# Mutating a minibinder against an RNA recognition motif

The starting design is a helical minibinder of 77 residues. It sits with helices 1 and 4 against its target, an RNA recognition motif (RRM) domain of Multiple RNA-binding domain-containing protein 1 from Cryptococcus neoformans var. neoformans serotype D.

Target: SRLIFLNLPSTLNPDTFRKTLLSPATLKSTTITDTKLVPKRRFAFVGYKDAEEAQKVKEWFDGTYAFGGGKVKVDFVKD

Starting design: SSSFNWREFGEMLVDLIEAFEVDPEAARRLRSALKEKSEEELREIVLRYIVYVLERGGASRSDIESALRYGAEEYAQ

Here is the predicted structure of the unmutated complex.
Amino acid sequence: SRLIFLNLPSTLNPDTFRKTLLSPATLKSTTITDTKLVPKRRFAFVGYKDAEEAQKVKEWFDGTYAFGGGKVKVDFVKD
Amino acid sequence: SSSFNWREFGEMLVDLIEAFEVDPEAARRLRSALKEKSEEELREIVLRYIVYVLERGGASRSDIESALRYGAEEYAQ
């Protein structure tokens, strides 16, 4: 399952992004299959091994300021 | 009659084509059109590139489509 993250800081680098995604205790066990960060456009895509993990991540980050910028929007990538 | 900003949407599309490595030549051609064409001309051009990029996106098509959907919301007026 895949998430899109919107309204990310344009200064965000891939290492910081990945570290933040795994920093909550409840998310340390999640398995990120791939990331695509586009800082210029302030969005990213993150793959997870299953929808249950992706849902936890969405619930944790959506509507938060966790990446040090504006309020982040997180949603499922639709097929 | 729409006030949709086709130039800004087109610039986003160039960045998506490059980020997902869809087709470097397509990115170059679209960038040139964005510099040289009027706003009126850009609507049809950008729409054609949207179709092309989604057809060529492969495994990345769903990601590209999601980015385009959110981008369309941002640039609509």
């Amino acid at each position: 399952s895949r998430l899109i993250f919107l309204n990310l800081p344009s200064t965000l680098n891939p290492d910081t992004f990945r570290k933040t995604l795994l920093s909550p205790a409840t998310l340390k066990s999640t398995t990120i299959t791939d990331t695509k960060l586009v800082p210029k456009r302030r969005f990213a895509f993150v793959g997870y091994k299953d929808a249950e993990e992706a849902q936890k991540v969405k619930e944790w980050f959506d509507g938060t300021y966790a990446f040090g910028g504006g309020k982040v929007k997180v949603d499922f990538v639709k097929d | 009659s729409s006030s949709f900003n086709w130039r800004e949407f087109g610039e986003m599309l160039v960045d998506l084509i490059e980020a997902f490595e869809v087709d470097p030549e397509a990115a170059r051609r679209l960038r040139s059109a964005l510099k040289e064409k009027s706003e009126e001309e850009l609507r049809e051009i950008v729409l054609r590139y949207i179709v092309y990029v989604l057809e060529r996106g492969g495994a990345s098509r769903s990601d590209i489509e999601s980015a385009l959907r959110y981008g369309a919301e941002e640039y609509a007026q």

All structures and binding changes described here are computed, not measured in the lab.

On helix 1, binder D15 forms salt bridges with target K40 and R41, and R41 also meets binder E11 and M12. Binder L16, A19 and F20 together cover target K36, V38, F43 and F45 on the β-sheet. On helix 4, binder D63 pairs with target R2, binder A67 rests against target F43, and binder Y70 lies across target I4, L6 and K73 while hydrogen bonding to D75.

Each trial makes one mutation in the parent, meaning the best design so far.

## Trial 1: A19H

Relative to the parent, is the A19H variant a tighter or a looser binder?

Result: Much looser, by prediction. Binder A19, on helix 1, nestles against target V38 and makes a backbone hydrogen bond to K36. With histidine there, the binder cannot be placed reliably on the target. The close approach probably leaves too little room for a ring. Alanine stays.

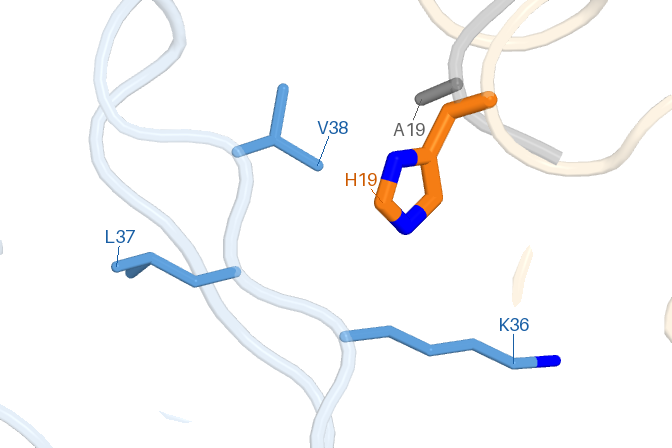
A19H beside target K36, L37 and V38, with the old side chain in gray, the new one in orange and target residues in blue. Each close-up shows one of several predicted models, with close polar atoms joined by dashes; the discussion ignores those that don't recur across predictions.

## Trial 2: M12Y

What does M12Y do to target engagement?

Result: Stronger engagement is predicted. Binder M12, on helix 1, touches target R41. Tyrosine keeps that contact and also reaches target F43, while binder S66 and A67 gain contact with target F45. An aromatic ring can lie against both an arginine and a phenylalanine, which may explain the gain. The M12Y variant becomes the parent.

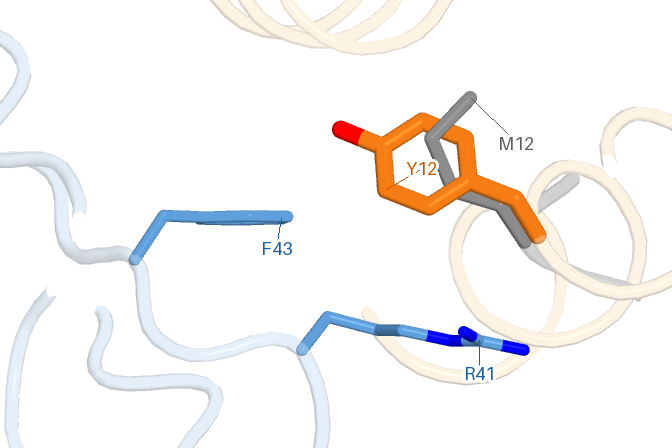
M12Y with target R41 and F43.

## Trial 3: S62R

Should S62R be carried forward?

Result: It is optional, as predicted binding is about the same. Binder S62, on helix 4, only grazes target V77, K78 and D79. Arginine makes fuller contact with V77 and D79, and binder F20 picks up target F43. No salt bridge to D79 appears, and contact with this possibly flexible end of the domain seems to add little. The parent keeps serine.

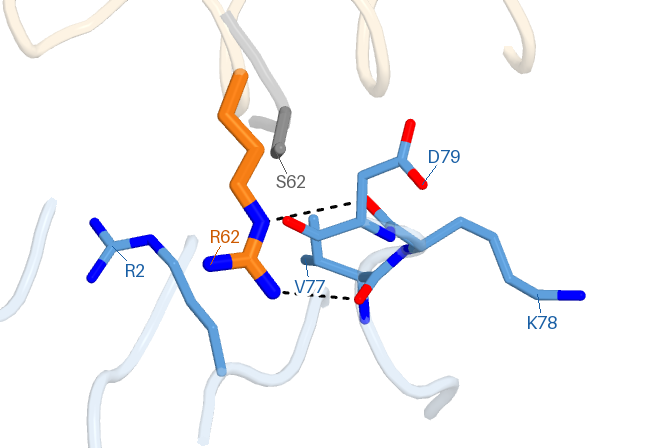
S62R with target R2, V77, K78 and D79.

## Trial 4: S66G

Does S66G tighten or loosen the binder's hold?

Result: The modelled hold is far looser. Binder S66, on helix 4, contacts target F45 and V77, whereas glycine merely brushes I4. Binder Y70 also gains target F43 but loses I4, K73 and its hydrogen bond to D75. Glycine has no side chain and tends to destabilize helices, so it may both leave a gap and unsettle the next turn. Serine stays.

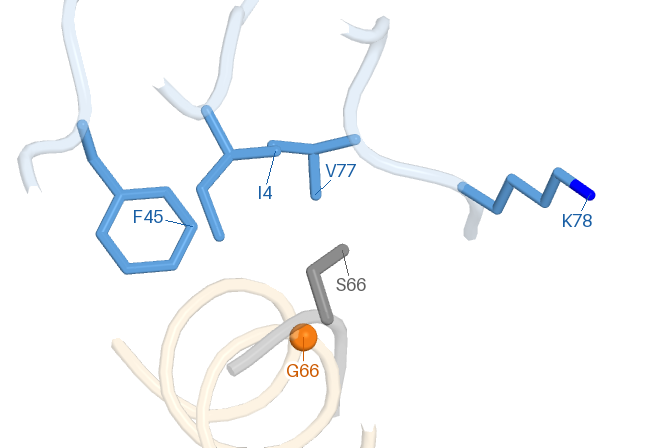
S66G with target I4, F45, V77 and K78.

## Trial 5: Y70W

What consequence does Y70W have for engagement?

Result: Engagement is expected to be much weaker. Binder Y70, on helix 4, lies against target I4, L6, K73 and D75 and hydrogen bonds to the last of these. The tryptophan variant has no dependable bound arrangement. Although still aromatic, tryptophan is bulkier and lacks the hydroxyl, and either difference could spoil the fit. The mutation is dropped.

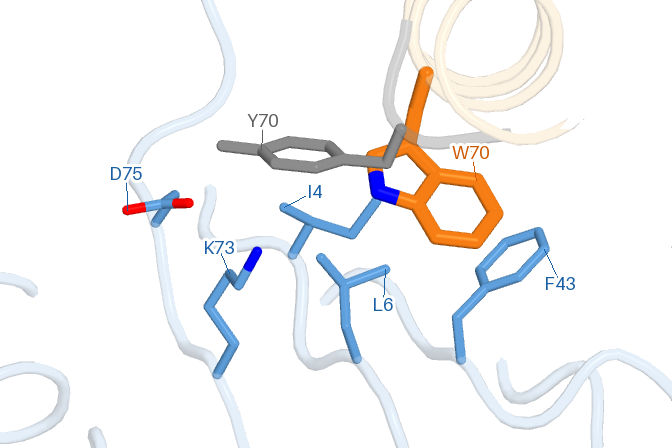
Y70W with target I4, L6, F43, K73 and D75.

## Trial 6: D63W

Should D63W go into the next round?

Result: No, it is predicted to undermine binding. Binder D63, on helix 4, touches target F45 and forms a salt bridge with R2. Tryptophan still touches both, adds target D34, K36 and G47, and hydrogen bonds to D34, but the salt bridge is gone.

The binder also shifts: its A19 loses the hydrogen bond to target K36, and its S66 and A67 part from target V77 and F43, respectively. The new contacts apparently do not repay these losses, and aspartate stays.

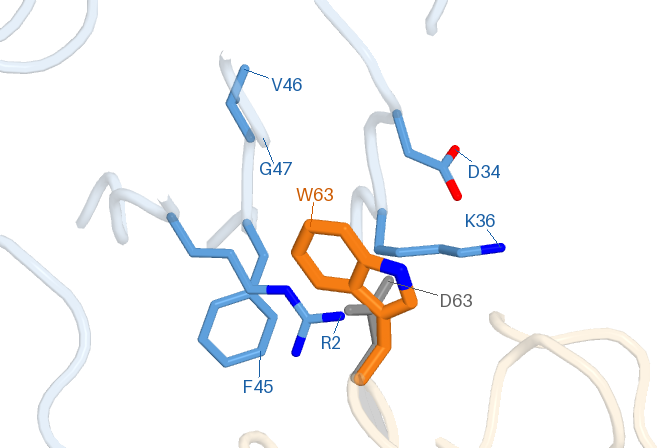
D63W with target R2, D34, K36, F45 and G47, the old binder laid onto the new pose.

## Trial 7: A19Q

Is the A19Q variant tighter or looser than the parent?

Result: It is computed to be far looser. The parent's A19 sits close to target V38 and K36, but with glutamine no trustworthy complex emerges. Glutamine is flexible and still fares as poorly as histidine, suggesting that this spot has little tolerance for larger, polar side chains. The parent keeps alanine.

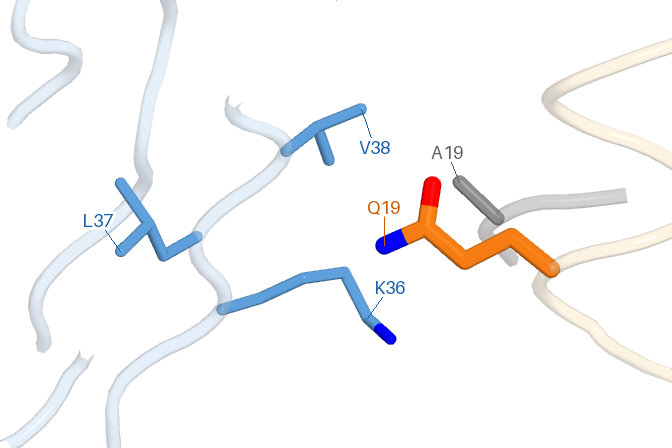
A19Q with target K36, L37 and V38, the variant laid onto the earlier design's pose.

## Trial 8: D63Y

How does engagement respond to D63Y?

Result: It is predicted to weaken sharply. Binder residue 63 gives up target F45 and the R2 salt bridge, meeting target D75, V77 and K78 instead as the binder moves. Binder S66, A67 and Y70 lose target V77, F43 and K73, respectively. Both aromatic replacements displace the binder, so the small, charged aspartate may help set its position. The mutation is discarded.

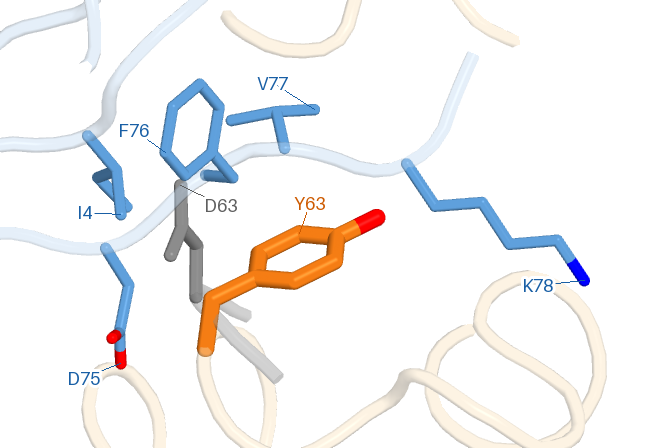
D63Y with target I4, D75, F76, V77 and K78, the old binder laid onto the new pose.

## Trial 9: Y70G

Does Y70G belong in the next design?

Result: No, modelled binding suffers greatly. Glycine removes the binder ring that covers target I4, L6 and K73, along with the hydroxyl suited to D75, and the binder's position becomes uncertain. Lost contact and a less stable helix 4 could both contribute. Tyrosine stays.

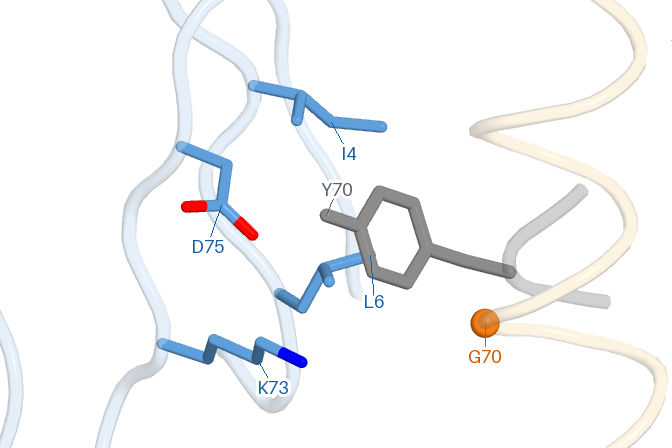
Y70G with target I4, L6, K73 and D75, the variant laid onto the earlier design's pose.

## Trial 10: D15Y

Compared with the parent, does the D15Y variant bind more tightly or more loosely?

Result: Much more loosely, according to the prediction. Binder D15, on helix 1, sets its negative charge against target K40 and R41. Neutral tyrosine can form neither salt bridge, and the variant finds no convincing place on the target. Losing the charge pairing is a likely cause, though added bulk may matter too. The parent is unchanged.

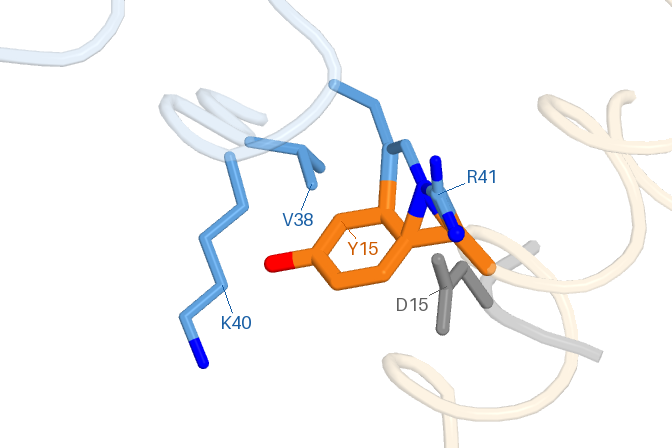
D15Y with target V38, K40 and R41.

## Trial 11: D15W

What happens to engagement with D15W?

Result: Far weaker engagement is expected. The binder again loses the aspartate that bridges target K40 and R41, and again it cannot be placed with confidence. Aromatic rings can interact favorably with positive side chains, but here neither ring seems able to stand in for a carboxylate. Aspartate stays.

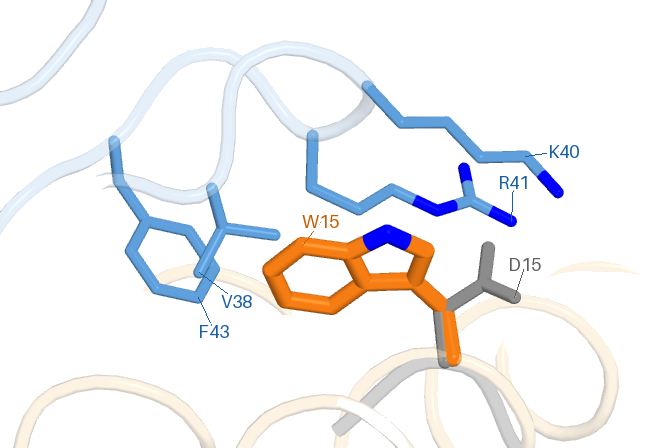
D15W with target V38, K40, R41 and F43, the variant laid onto the earlier design's pose.

## Trial 12: Y70N

Is Y70N worth taking forward?

Result: No, predicted binding falls steeply. Of the tyrosine's target partners, I4, L6, K73 and D75, asparagine retains only L6. On helix 1, binder D15 also loses close packing with target K40, as does binder A19 with target V38. Asparagine can form hydrogen bonds, but it is probably too short to reach D75 and too polar to replace the ring. The parent keeps tyrosine.

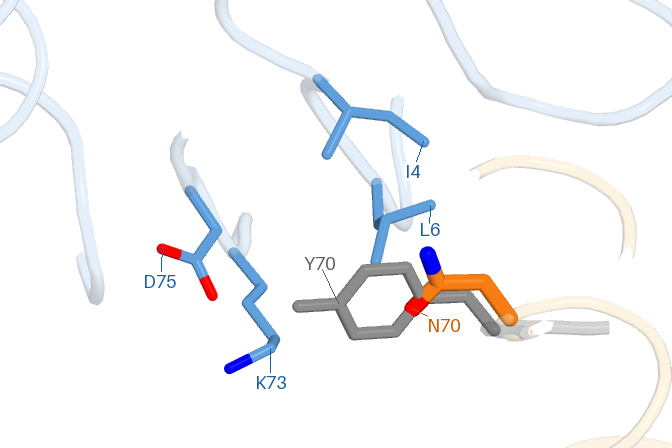
Y70N with target I4, L6, K73 and D75.

## Trial 13: S66T

Does S66T give a tighter or a looser binder than the parent?

Result: Tighter, by prediction. Binder S66 touches target F45 and V77, while threonine touches F45 and I4. Binder Y70 lies less closely against target D75 but keeps the hydrogen bond. Threonine's extra methyl group plausibly fills space over the hydrophobic part of the sheet, which fits with the loss seen for glycine. S66T joins M12Y in the parent.

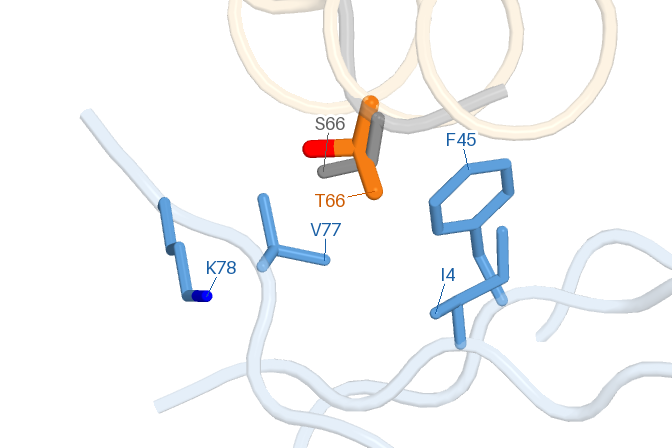
S66T with target I4, F45, V77 and K78.

## Trial 14: A67L

What effect does A67L have on engagement?

Result: Computed engagement is much weaker. Binder A67, on helix 4, rests against target F43 and F45. Leucine keeps both and adds I4, but binder Y12, D63 and T66 lose their packing with target F43, R2 and F45, respectively. The larger side chain may act as a wedge that holds other residues off the sheet. Alanine stays.

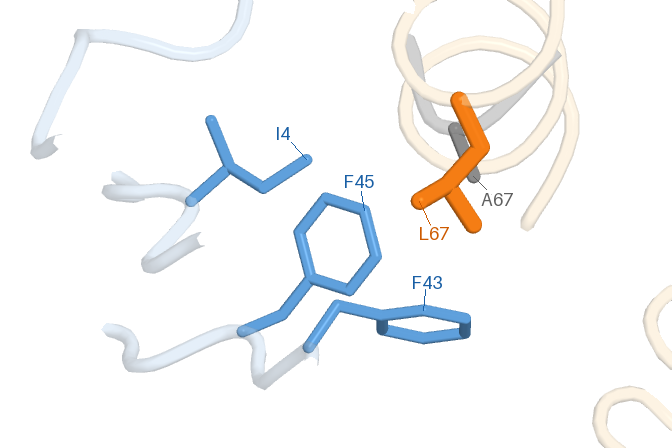
A67L with target I4, F43 and F45.

## Trial 15: A33L

Should the next round include A33L?

Result: It is optional, since modelled binding is essentially unaffected. Binder position 33 is on helix 2, and neither alanine nor leucine makes a lasting contact with the target. The added hydrophobic surface presumably has nothing to meet. The mutation is not kept.

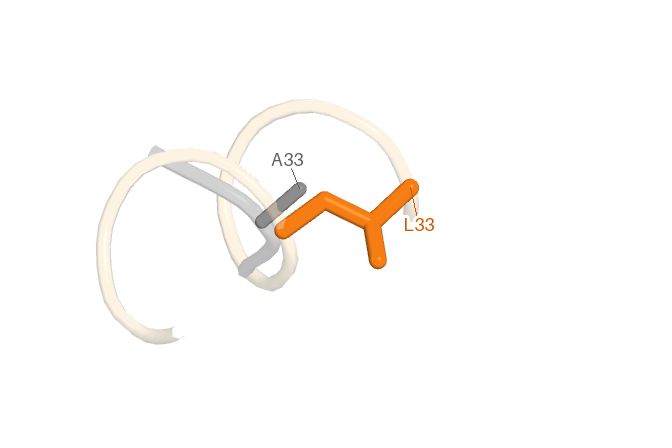
A33L, with no target residue close enough to be drawn.

## Trial 16: Y75F

Is binding tighter or looser with Y75F?

Result: Neither, as predicted affinity roughly matches the parent's. Binder Y75, on helix 4, hydrogen bonds to target R41 in the parent. Phenylalanine lacks the hydroxyl and only skims that residue. The bond seems dispensable, perhaps because binder E11, Y12 and D15 already hold the arginine. The parent keeps tyrosine.

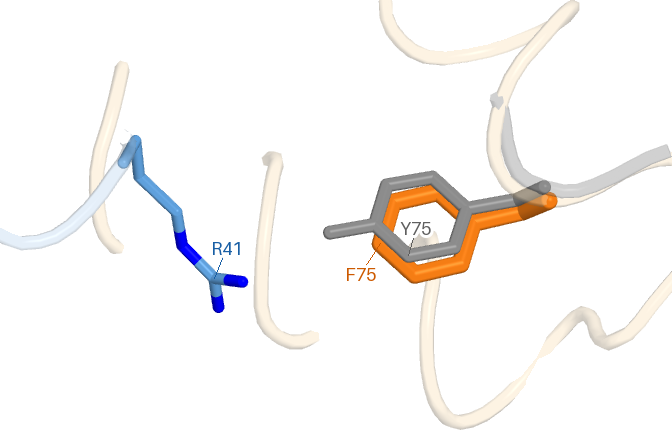
Y75F with target R41.

## Trial 17: Y12H

What does Y12H mean for engagement?

Result: A large drop is predicted. Histidine at binder position 12 touches target R41 and F43 just as tyrosine does, so the contacts alone do not explain the outcome. Its smaller, more polar ring may simply interact less well with the same partners. Tyrosine stays.

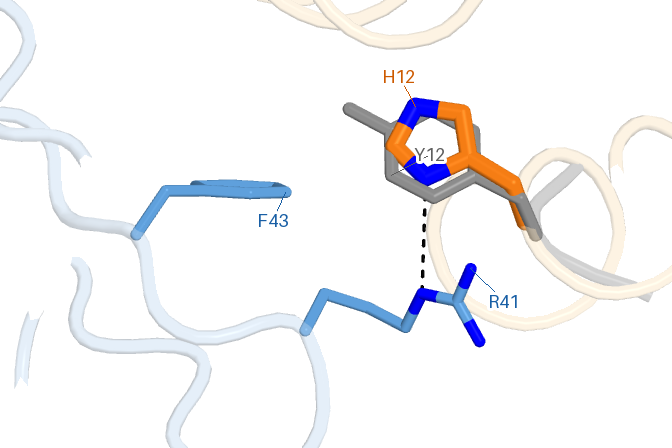
Y12H with target R41 and F43.

## Trial 18: R56K

Should R56K be adopted?

Result: It is optional, with computed binding about level. Binder position 56 is on helix 3, where neither arginine nor lysine consistently reaches the target. The swap also preserves the positive charge, so the target probably meets much the same surface. The parent keeps arginine.

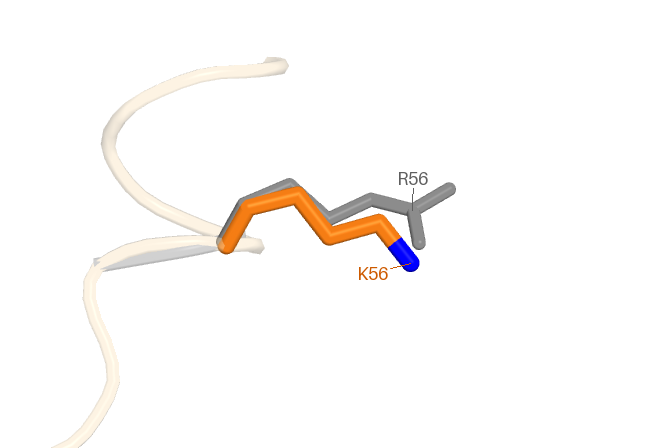
R56K, with no target residue near enough to be shown.

## The resulting design

The best design carries M12Y and S66T. It is predicted to bind far better than the starting design, and its interface is modelled with confidence.

Final design: SSSFNWREFGEYLVDLIEAFEVDPEAARRLRSALKEKSEEELREIVLRYIVYVLERGGASRSDIETALRYGAEEYAQ

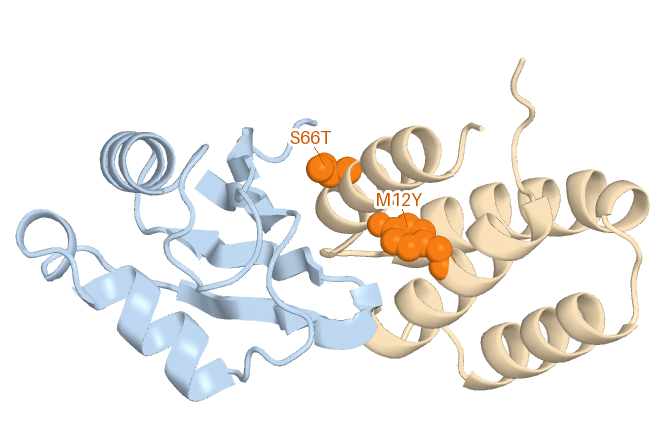
The whole final complex, with the target in pale blue, the binder in pale orange and the side chains that differ from the start as orange spheres.

## What does this target want from a binder?

The predictions favor two helices lying close over target I4, F43 and F45, with charge pairs around that hydrophobic patch. On binder helix 1, they favor tyrosine at 12 to span target R41 and F43, aspartate at 15 to pair with target K40 and R41, and a small alanine at 19 beside target K36 and V38. Binder E11, L16 and F20 also line the interface, but no trial tests them.

On binder helix 4, the predictions favor aspartate at 63 for target R2, threonine at 66 for target I4 and F45, and alanine at 67 over target F43 and F45. At 70 they favor tyrosine, which combines a ring against target I4, L6 and K73 with a hydrogen bond to D75. Tryptophan, asparagine and glycine all fall well short there.

The other binder changes to avoid, by these predictions, are enlarging A19 or A67, trading D15 or D63 for an aromatic residue, and placing glycine at 66 or histidine at 12. The mutations tried at 33, 56, 62 and 75 make little difference. Extra contacts alone do not ensure better predicted binding: the favored mutations reach further onto the hydrophobic patch while leaving the salt bridges in place.